# Mutating an antibody Fv against a phosphate ABC transporter substrate-binding protein

The target was the phosphate ABC transporter substrate-binding protein of Poseidonibacter ostreae.

Target sequence: MFLFFSINLNASSLAVIVSKDSSIENISKKELSKIFLSKTKKLPNGDKSLTLEYINKKYQSEFYKIVCNKNEKQLKKYWAKMIFTGRGQPPKKLKSIEELISFVQNNKNAISYIPTSHMNDNLKIIMEIR

Starting Fv, each chain numbered sequentially: VH: QVQLKQSDAELVKPGASVKISCKASGYTFTLNIMHWVKQKPEQGLDWIGYINPFTGNIKYNEKFKDKVTLTADKSSSTASMHLNSLTSEDSAVYFCKRDNSPPSYWGQGTTLTVSS VL: DILMTQSHKFMSTSVGDRVSITCKASQDVRIYLAWYQQKPGRSPKVLIYSISYRNTGVPDRFTGSGSGTDFTLTISNVQSEDLTDYFCQQSLRYPYTFGVGTKLELK

Computed backbone of the complex, before any changes:
């Protein structure tokens, strides 16, 4: 006999974050894609973007598939071309989520994404993913 | 381990000023924002404001803007709250708290008694 | 200012029971909702942050739920040490605001 279990999931597994001191209140998926694919160097408010992420294969795959419509293979190919042609660099990668959060809350031009379980009161969610 | 150690209880007269300190240890002081909260007996909690020790940025609850001054000293890892022109309405327990989840940390509280 | 309303200042329960404490915000606070426990003479302790995430070391008998303006802290299998004060806090907009609290008492 096979039982189906209802799993209670949170509405979103990732949050796109800026500092609470940032003037940005929200962002479109299209604008977010341009920033994280290095198609623009600017945030929606015109400030220079400090684009960051922390190293986590699961969350990176989820973010880029949903926001940029790129799987891991497509993303690797995209960055290889961008780097080779000198047109852009991937976001700065940090190994520690604690360092990432601290950087974002201390820099009003920083933008990143984190699991929603790591939110704190010094960060502002400007888009929820899933 | 993270600890927020607050200065001792104060008994002061009306009209005086007082400084309540909060010394942080067990983490890099500038990586987290420090918040201050007031609790009067049999009443709720009031958020006073925060200071970002890295940037120096401060946000006050408007109701405390003229009462309170927040400072942070990176060299001693100490956040401080200065209260001026004290009245009996300022008698309360005052907490510093490190904003974060997880884990969130609160100081032990500093009792301020304003009495003639 | 966002008003946080806990409709019951006191609630009576028995050890082993399940109790639900409610909190209502005057406007949508999104995920910026936390629950605190405070024992007499002690500083507050966060139980739940971002609506439903338990803080480190918090027993799984504490669960948070809700959305928008309506939030619930549920304590299953109430223990004697749980008979104390609980309050909610919003952190969406300045000034941050707290509920006045709900005291959980022995029936």
């Amino acid at each position: 006999m096979f039982l189906f279990f209802s799993i209670n999931l949170n509405a979103s597994s990732l949050a796109v974050i800026v500092s609470k001191d940032s003037s940005i209140e929200n962002i479109s998926k299209k604008e977010l894609s341009k920033i994280f694919l290095s198609k623009t160097k600017k945030l929606p408010n015109g400030d220079k973007s400090l684009t960051l992420e922390y190293i986590n294969k699961k969350y990176q795959s989820e973010f880029y598939k949903i926001v940029c419509n790129k799987n891991e293979k497509q993303l690797k190919k995209y960055w290889a071309k961008m780097i080779f042609t000198g047109r852009g660099q991937p976001p700065k990668k940090l190994k520690s989520i604690e360092e990432l959060i601290s950087f974002v809350q201390n820099n009003k031009n920083a933008i990143s994404y984190i699991p929603t379980s790591h939110m704190n009161d010094n960060l502002k969610i400007i888009m929820e993913i899933r | 381990q993270v600890q927020l150690k607050q200065s001792d209880a104060e008994l002061v007269k009306p009209g005086a000023s007082v400084k309540i300190s909060c010394k942080a240890s067990g983490y890099t002081f500038t990586l987290n924002i420090m918040h201050w909260v007031k609790q009067k007996p049999e009443q709720g909690l009031d958020w006073i404001g925060y200071i970002n020790p890295f940037t120096g940025n401060i946000k006050y609850n408007e109701k405390f803007k003229d009462k309170v001054t927040l400072t942070a000293d990176k060299s001693s890892s100490t956040a401080s709250m200065h209260l001026n022109s004290l009245t009996s309405e300022d008698s309360a327990v005052y907490f510093c708290k490190r904003d974060n989840s997880p884990p969130s940390y609160w100081g032990q509280g500093t009792t301020l008694t304003v009495s003639s | 200012d966002i008003l946080m309303t806990q409709s019951h200042k006191f609630m009576s329960t028995s050890v082993g029971d399940r109790v639900s404490i409610t909190c209502k915000a005057s406007q949508d606070v999104r995920i910026y909702l936390a629950w605190y426990q405070q024992k007499p003479g002690r500083s507050p302790k966060v139980l739940i942050y971002s609506i439903s995430y338990r803080n480190t070391g918090v027993p799984d008998r504490f669960t948070g739920s809700g959305s928008g303006t309506d939030f619930t802290l549920t304590i299953s299998n109430v223990q004697s040490e749980d008979l104390t004060d609980y309050f909610c806090q919003q952190s969406l907009r300045y000034p941050y605001t707290f509920g006045v609290g709900t005291k959980l008492e022995l029936k």

All structures were computer models, and all binding effects were predicted from them rather than measured.

## 1. VH L31N, F54K, N100F and VL Y96T

Predicted binding after these mutations was far worse than that of the starting template, and no reliable pose emerged. VH L31 and F54 had packed against target S102 and N106, VH N100 had grazed target N120, and VL Y96 had hydrogen-bonded to target K20 and D121. No single mutation could be blamed.

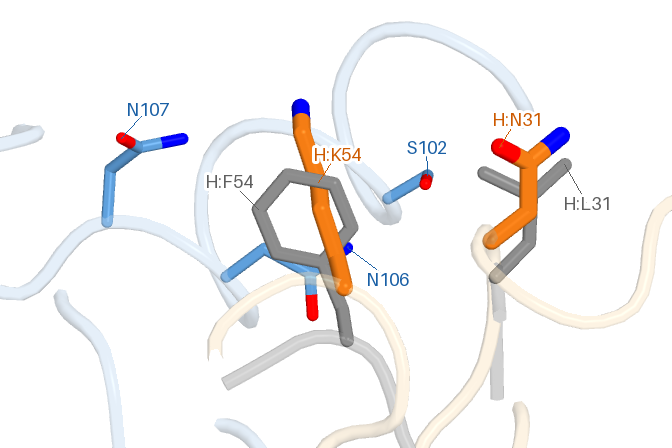
VH L31N and F54K (old side chains gray, new orange) beside target S102, N106 and N107 (blue). Only one of the repeated predictions is pictured each time, with dashes for its possible hydrogen bonds; the discussion ignores those that don't recur across predictions.

## 2. VH S101I

With VH S101I in place, the Fv was predicted to badly underperform the template. The serine had only brushed target H118, M119 and N120, and the variant could not be placed confidently. Such light contacts did not explain the loss.

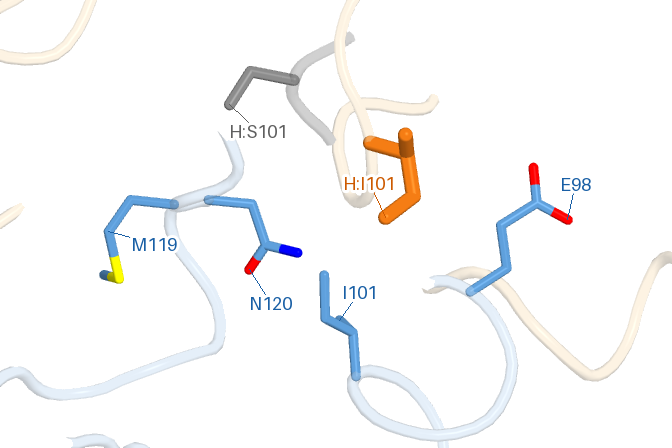
VH S101I with target E98, I101, M119 and N120.

## 3. VH S101G and VL S91R

These changes seemed to hurt predicted binding severely, leaving the pose uncertain. VL S91 had hydrogen-bonded to target K20 and D121. Arginine can pair with aspartate but may have been too large here, or glycine may have loosened CDR-H3.

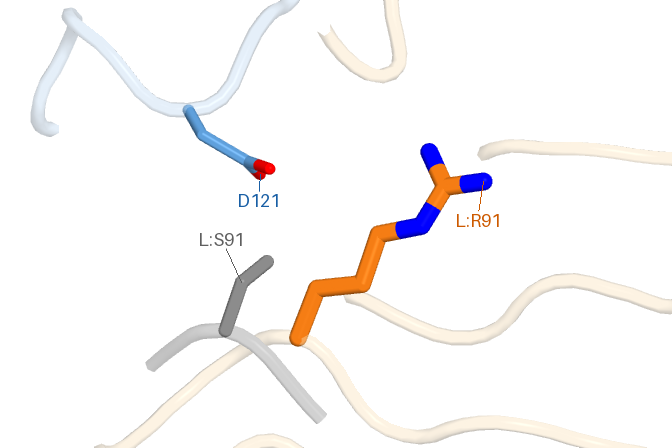
VL S91R with target D121.

## 4. VH N57R and S101N

Predicted affinity after these mutations stood far below the template's, with no dependable pose. VH N57 had lightly touched target D21. Larger, smaller and polar replacements for VH S101 had now all fared poorly, hinting at a preference for serine, though only isoleucine was tried alone.

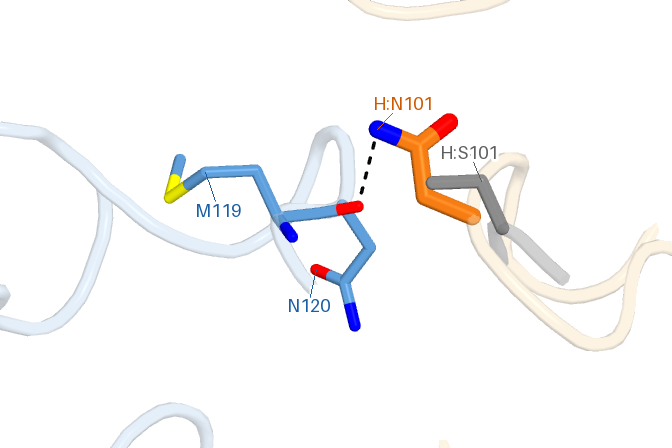
VH S101N with target M119 and N120.

## 5. VH P102Q and VL R30F

Modelled binding of this variant was much worse than the template's, and its placement was unclear. Phenylalanine could not reproduce VL R30's hydrogen bond to the target I125 backbone. Losing the rigid VH P102, near target S117, may also have mattered.

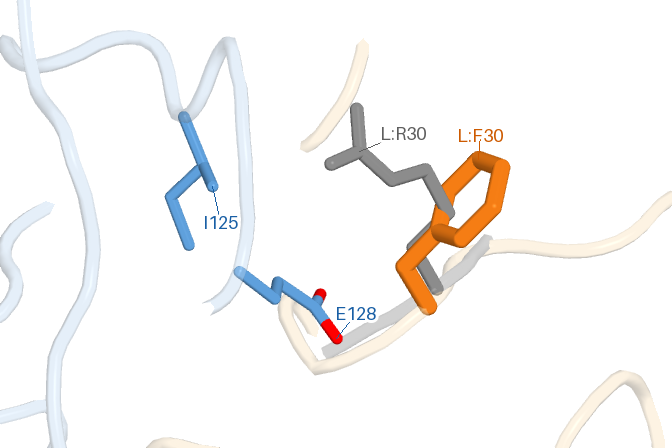
VL R30F, laid onto the earlier pose, with target I125 and E128.

## 6. VH Y50M

With VH Y50M in place, the Fv was predicted to outbind the template, and it became the new template. The tyrosine had grazed target D21, while methionine made no lasting contact.

Elsewhere, VH L31 gained packing on target E98, and VL R30 traded its bond to target I125 for a salt bridge with target E25. VH I33 loosened against target N122. Removing the ring perhaps let the Fv settle differently.

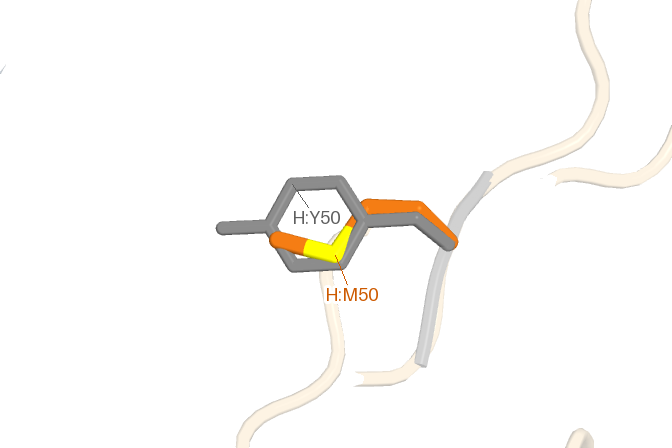
VH Y50M, with the old binder laid onto the new pose and no target residue close enough to draw.

## 7. VH N32Y, I33F and VL Y32T, L92R

Together these changes seemed to help predicted binding, and all four were carried forward. VH F33 packed against target Q105 and N122, which isoleucine had only skimmed, and VH Y32 just reached target E98. VL T32 gave up the tyrosine's contacts with target K20, D121 and L123.

VL L92 had offered a backbone hydrogen bond to target K20. The long, charged arginine instead formed a salt bridge with target E25, packed on K124 and bonded to the I125 backbone. VH K97 gained a salt bridge with target D121, while VL R30 switched from target E25 to N26. The credit could not be divided.

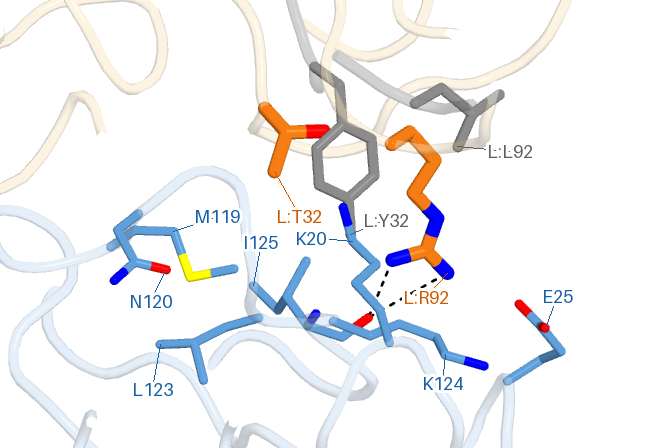
VL Y32T and L92R with target K20, E25, M119, K124 and I125.

## 8. VL R92P

Computed affinity after VL R92P stood far below the template's. Proline made only a backbone bond to target K20, losing the contacts with target E25, K124 and I125. New hydrogen bonds to target T116 and N120 elsewhere did not compensate. The arginine probably mattered, although proline may also have distorted the loop.

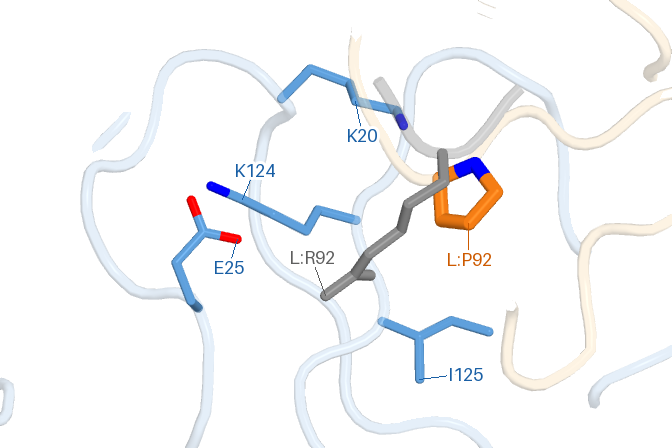
VL R92P with target K20, E25, K124 and I125.

## 9. VL Y96T

Predicted binding after VL Y96T was about on par with the template's, and the mutation was not kept. The tyrosine had bonded to target K20 and the D121 backbone, whereas the shorter threonine made no steady contact. Those bonds were apparently dispensable in this template.

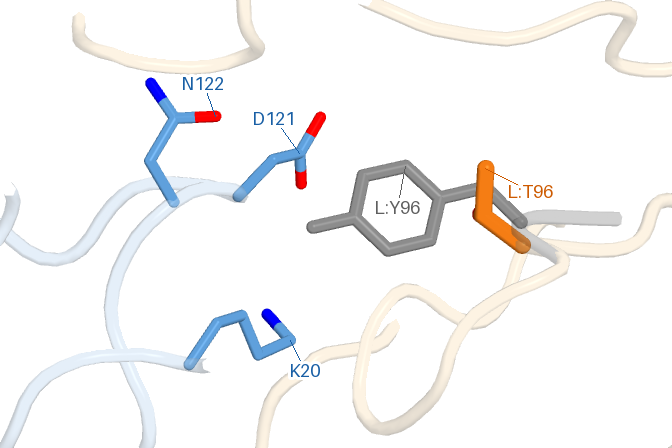
VL Y96T with target K20, D121 and N122.

## 10. VH T55N and D99T

With both in place, the Fv was predicted to outbind the template and replaced it. VH N55 only grazed target N106, as threonine had. VH T99 exchanged the aspartate's hydrogen bond to target N122 for packing on N120.

VH L31 and F54 gained packing on target E98 and N106, while VH N100 and VL S91 each lost a bond to target D121. Removing a negative charge near that aspartate may have helped, but neither mutation was tested alone.

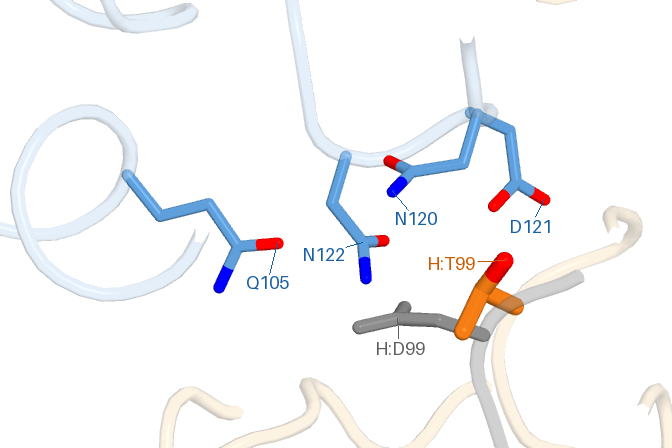
VH D99T with target Q105, N120, D121 and N122.

## 11. VL Y53R

The VL Y53R change seemed to hurt predicted binding greatly. Yet arginine still packed on target T116 and S117, and added a hydrogen bond to T116. VL R30 lost its bond to the target E25 backbone. The contacts hardly explained so large a drop, though a flat ring may have suited this patch better than a flexible, charged chain.

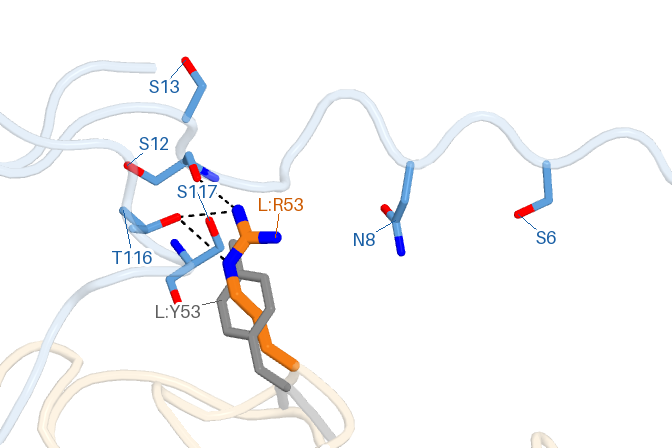
VL Y53R with target residues including T116 and S117.

## 12. VL Y49N, S91N, R92L and Y94F

Predicted affinity after these mutations stood far below the template's. VL N49 lost the tyrosine's packing and hydrogen bond at target S117, and VL L92 lost the arginine's bonds to target E25 and I125. VL N91 and F94 kept their predecessors' contacts, making the first two losses likelier culprits. VH L31 and Y32 also lost their hold on target E98.

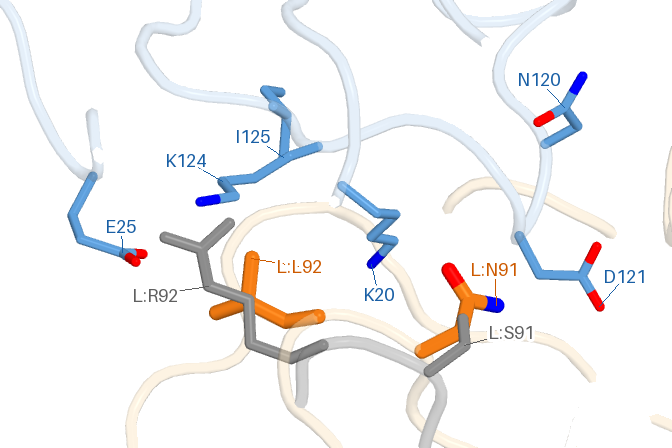
VL R92L and S91N with target K20, E25, D121, K124 and I125.

## 13. VH F54N, N55T and VL T32Y, Y53N

Modelled binding of this variant was far worse than the template's, with no trustworthy pose. VH N55T and VL T32Y restored starting residues at positions with only faint contacts. The other mutations removed rings from VH F54, on target N106, and VL Y53, on target T116 and S117, which plausibly cost more.

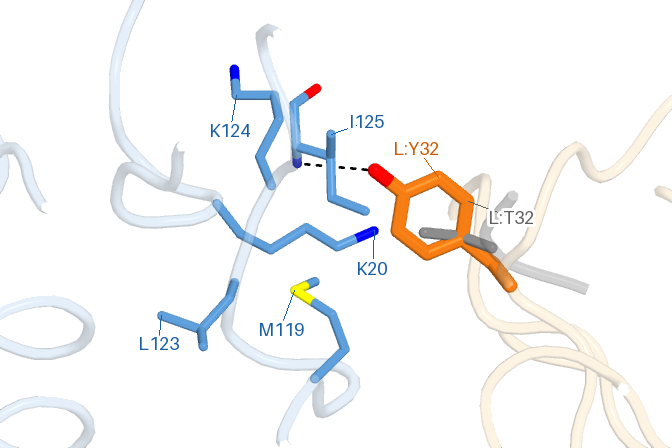
VL T32Y with target K20, M119, L123, K124 and I125.

## 14. VH L31D

With VH L31D in place, the Fv was predicted to fall far short of the template, and no clear pose was found. Leucine had packed on target E98 and bonded through its backbone to target Q105. Like the earlier asparagine, aspartate offered less nonpolar surface, and E98 may also have repelled it.

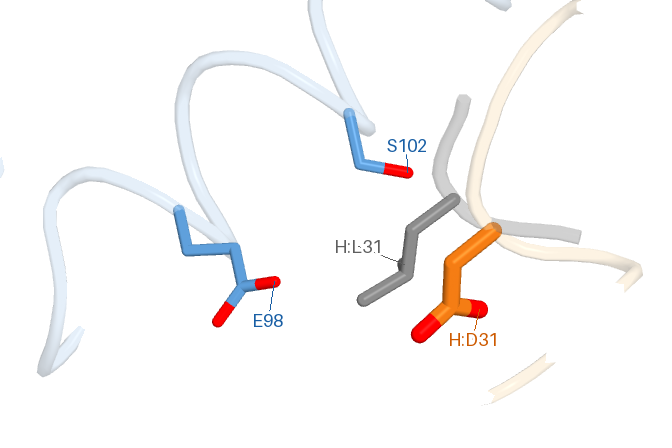
VH L31D, laid onto the earlier pose, with target E98 and S102.

## 15. VH F54N and VL Y53R, S91N, R92L

These changes seemed to hurt predicted binding heavily and left the pose unresolved. VL Y53R had already been costly alone. This variant also lacked VH F54's ring against target N106 and VL R92's charge opposite target E25.

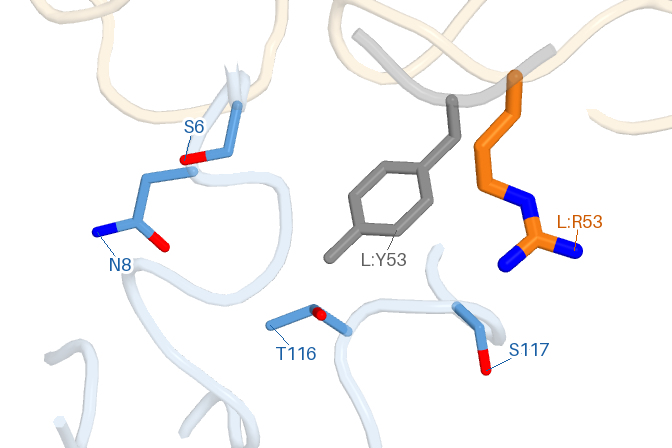
VL Y53R with target S6, N8, T116 and S117.

## 16. VL I31V, S91Q, R92K and Y96R

Computed affinity after these mutations stood far below the template's, without a credible pose. VL I31 had packed on target M119, I125 and E128, and valine was smaller. Lysine kept VL R92's charge but not its branched hydrogen-bonding group. VL Q91 and R96 brought long side chains near target K20 and D121. Any of these could have contributed.

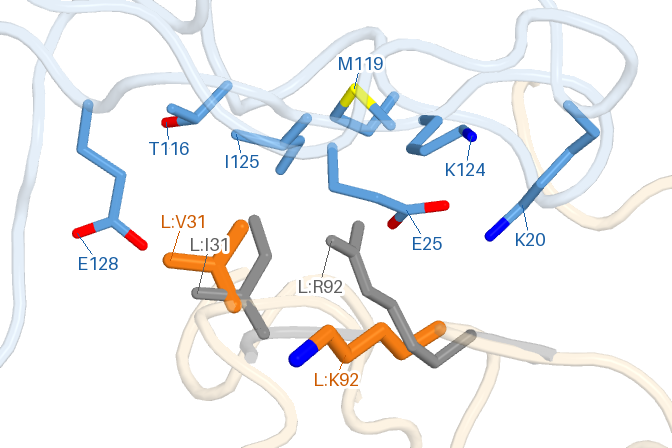
VL I31V and R92K with target K20, E25, M119, I125 and E128.

## What the predictions favored

The best design was variant 10, carrying VH N32Y, I33F, Y50M, T55N and D99T with VL Y32T and L92R. It had a confidently modelled interface and was predicted to bind far better than the start.

Final Fv: VH: QVQLKQSDAELVKPGASVKISCKASGYTFTLYFMHWVKQKPEQGLDWIGMINPFNGNIKYNEKFKDKVTLTADKSSSTASMHLNSLTSEDSAVYFCKRTNSPPSYWGQGTTLTVSS VL: DILMTQSHKFMSTSVGDRVSITCKASQDVRITLAWYQQKPGRSPKVLIYSISYRNTGVPDRFTGSGSGTDFTLTISNVQSEDLTDYFCQQSRRYPYTFGVGTKLELK

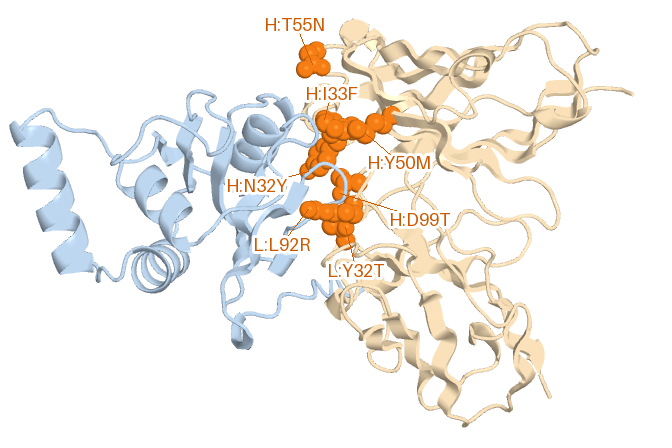
The final complex, with the target pale blue, the Fv pale orange and the changed side chains as orange spheres.

Single mutations gave the clearest guidance. The predictions favored arginine at VL 92 facing target E25 and I125, tyrosine at VL 53 over target T116 and S117, leucine at VH 31 against target E98, and serine at VH 101 beside target N120. Methionine was preferred to tyrosine at VH 50, while VL Y96 appeared replaceable.

Combined mutations more tentatively supported rings at VH 33 (target Q105 and N122), VH 54 (target N106) and VL 49 (target S117). They also supported a neutral VH 99, arginine at VL 30 and a small VL 91.

The predictions argued against an acid at VH 31, a bulky hydrophobe at VH 101, proline at VL 92, and trading the VL 53 ring for arginine, even with an extra hydrogen bond.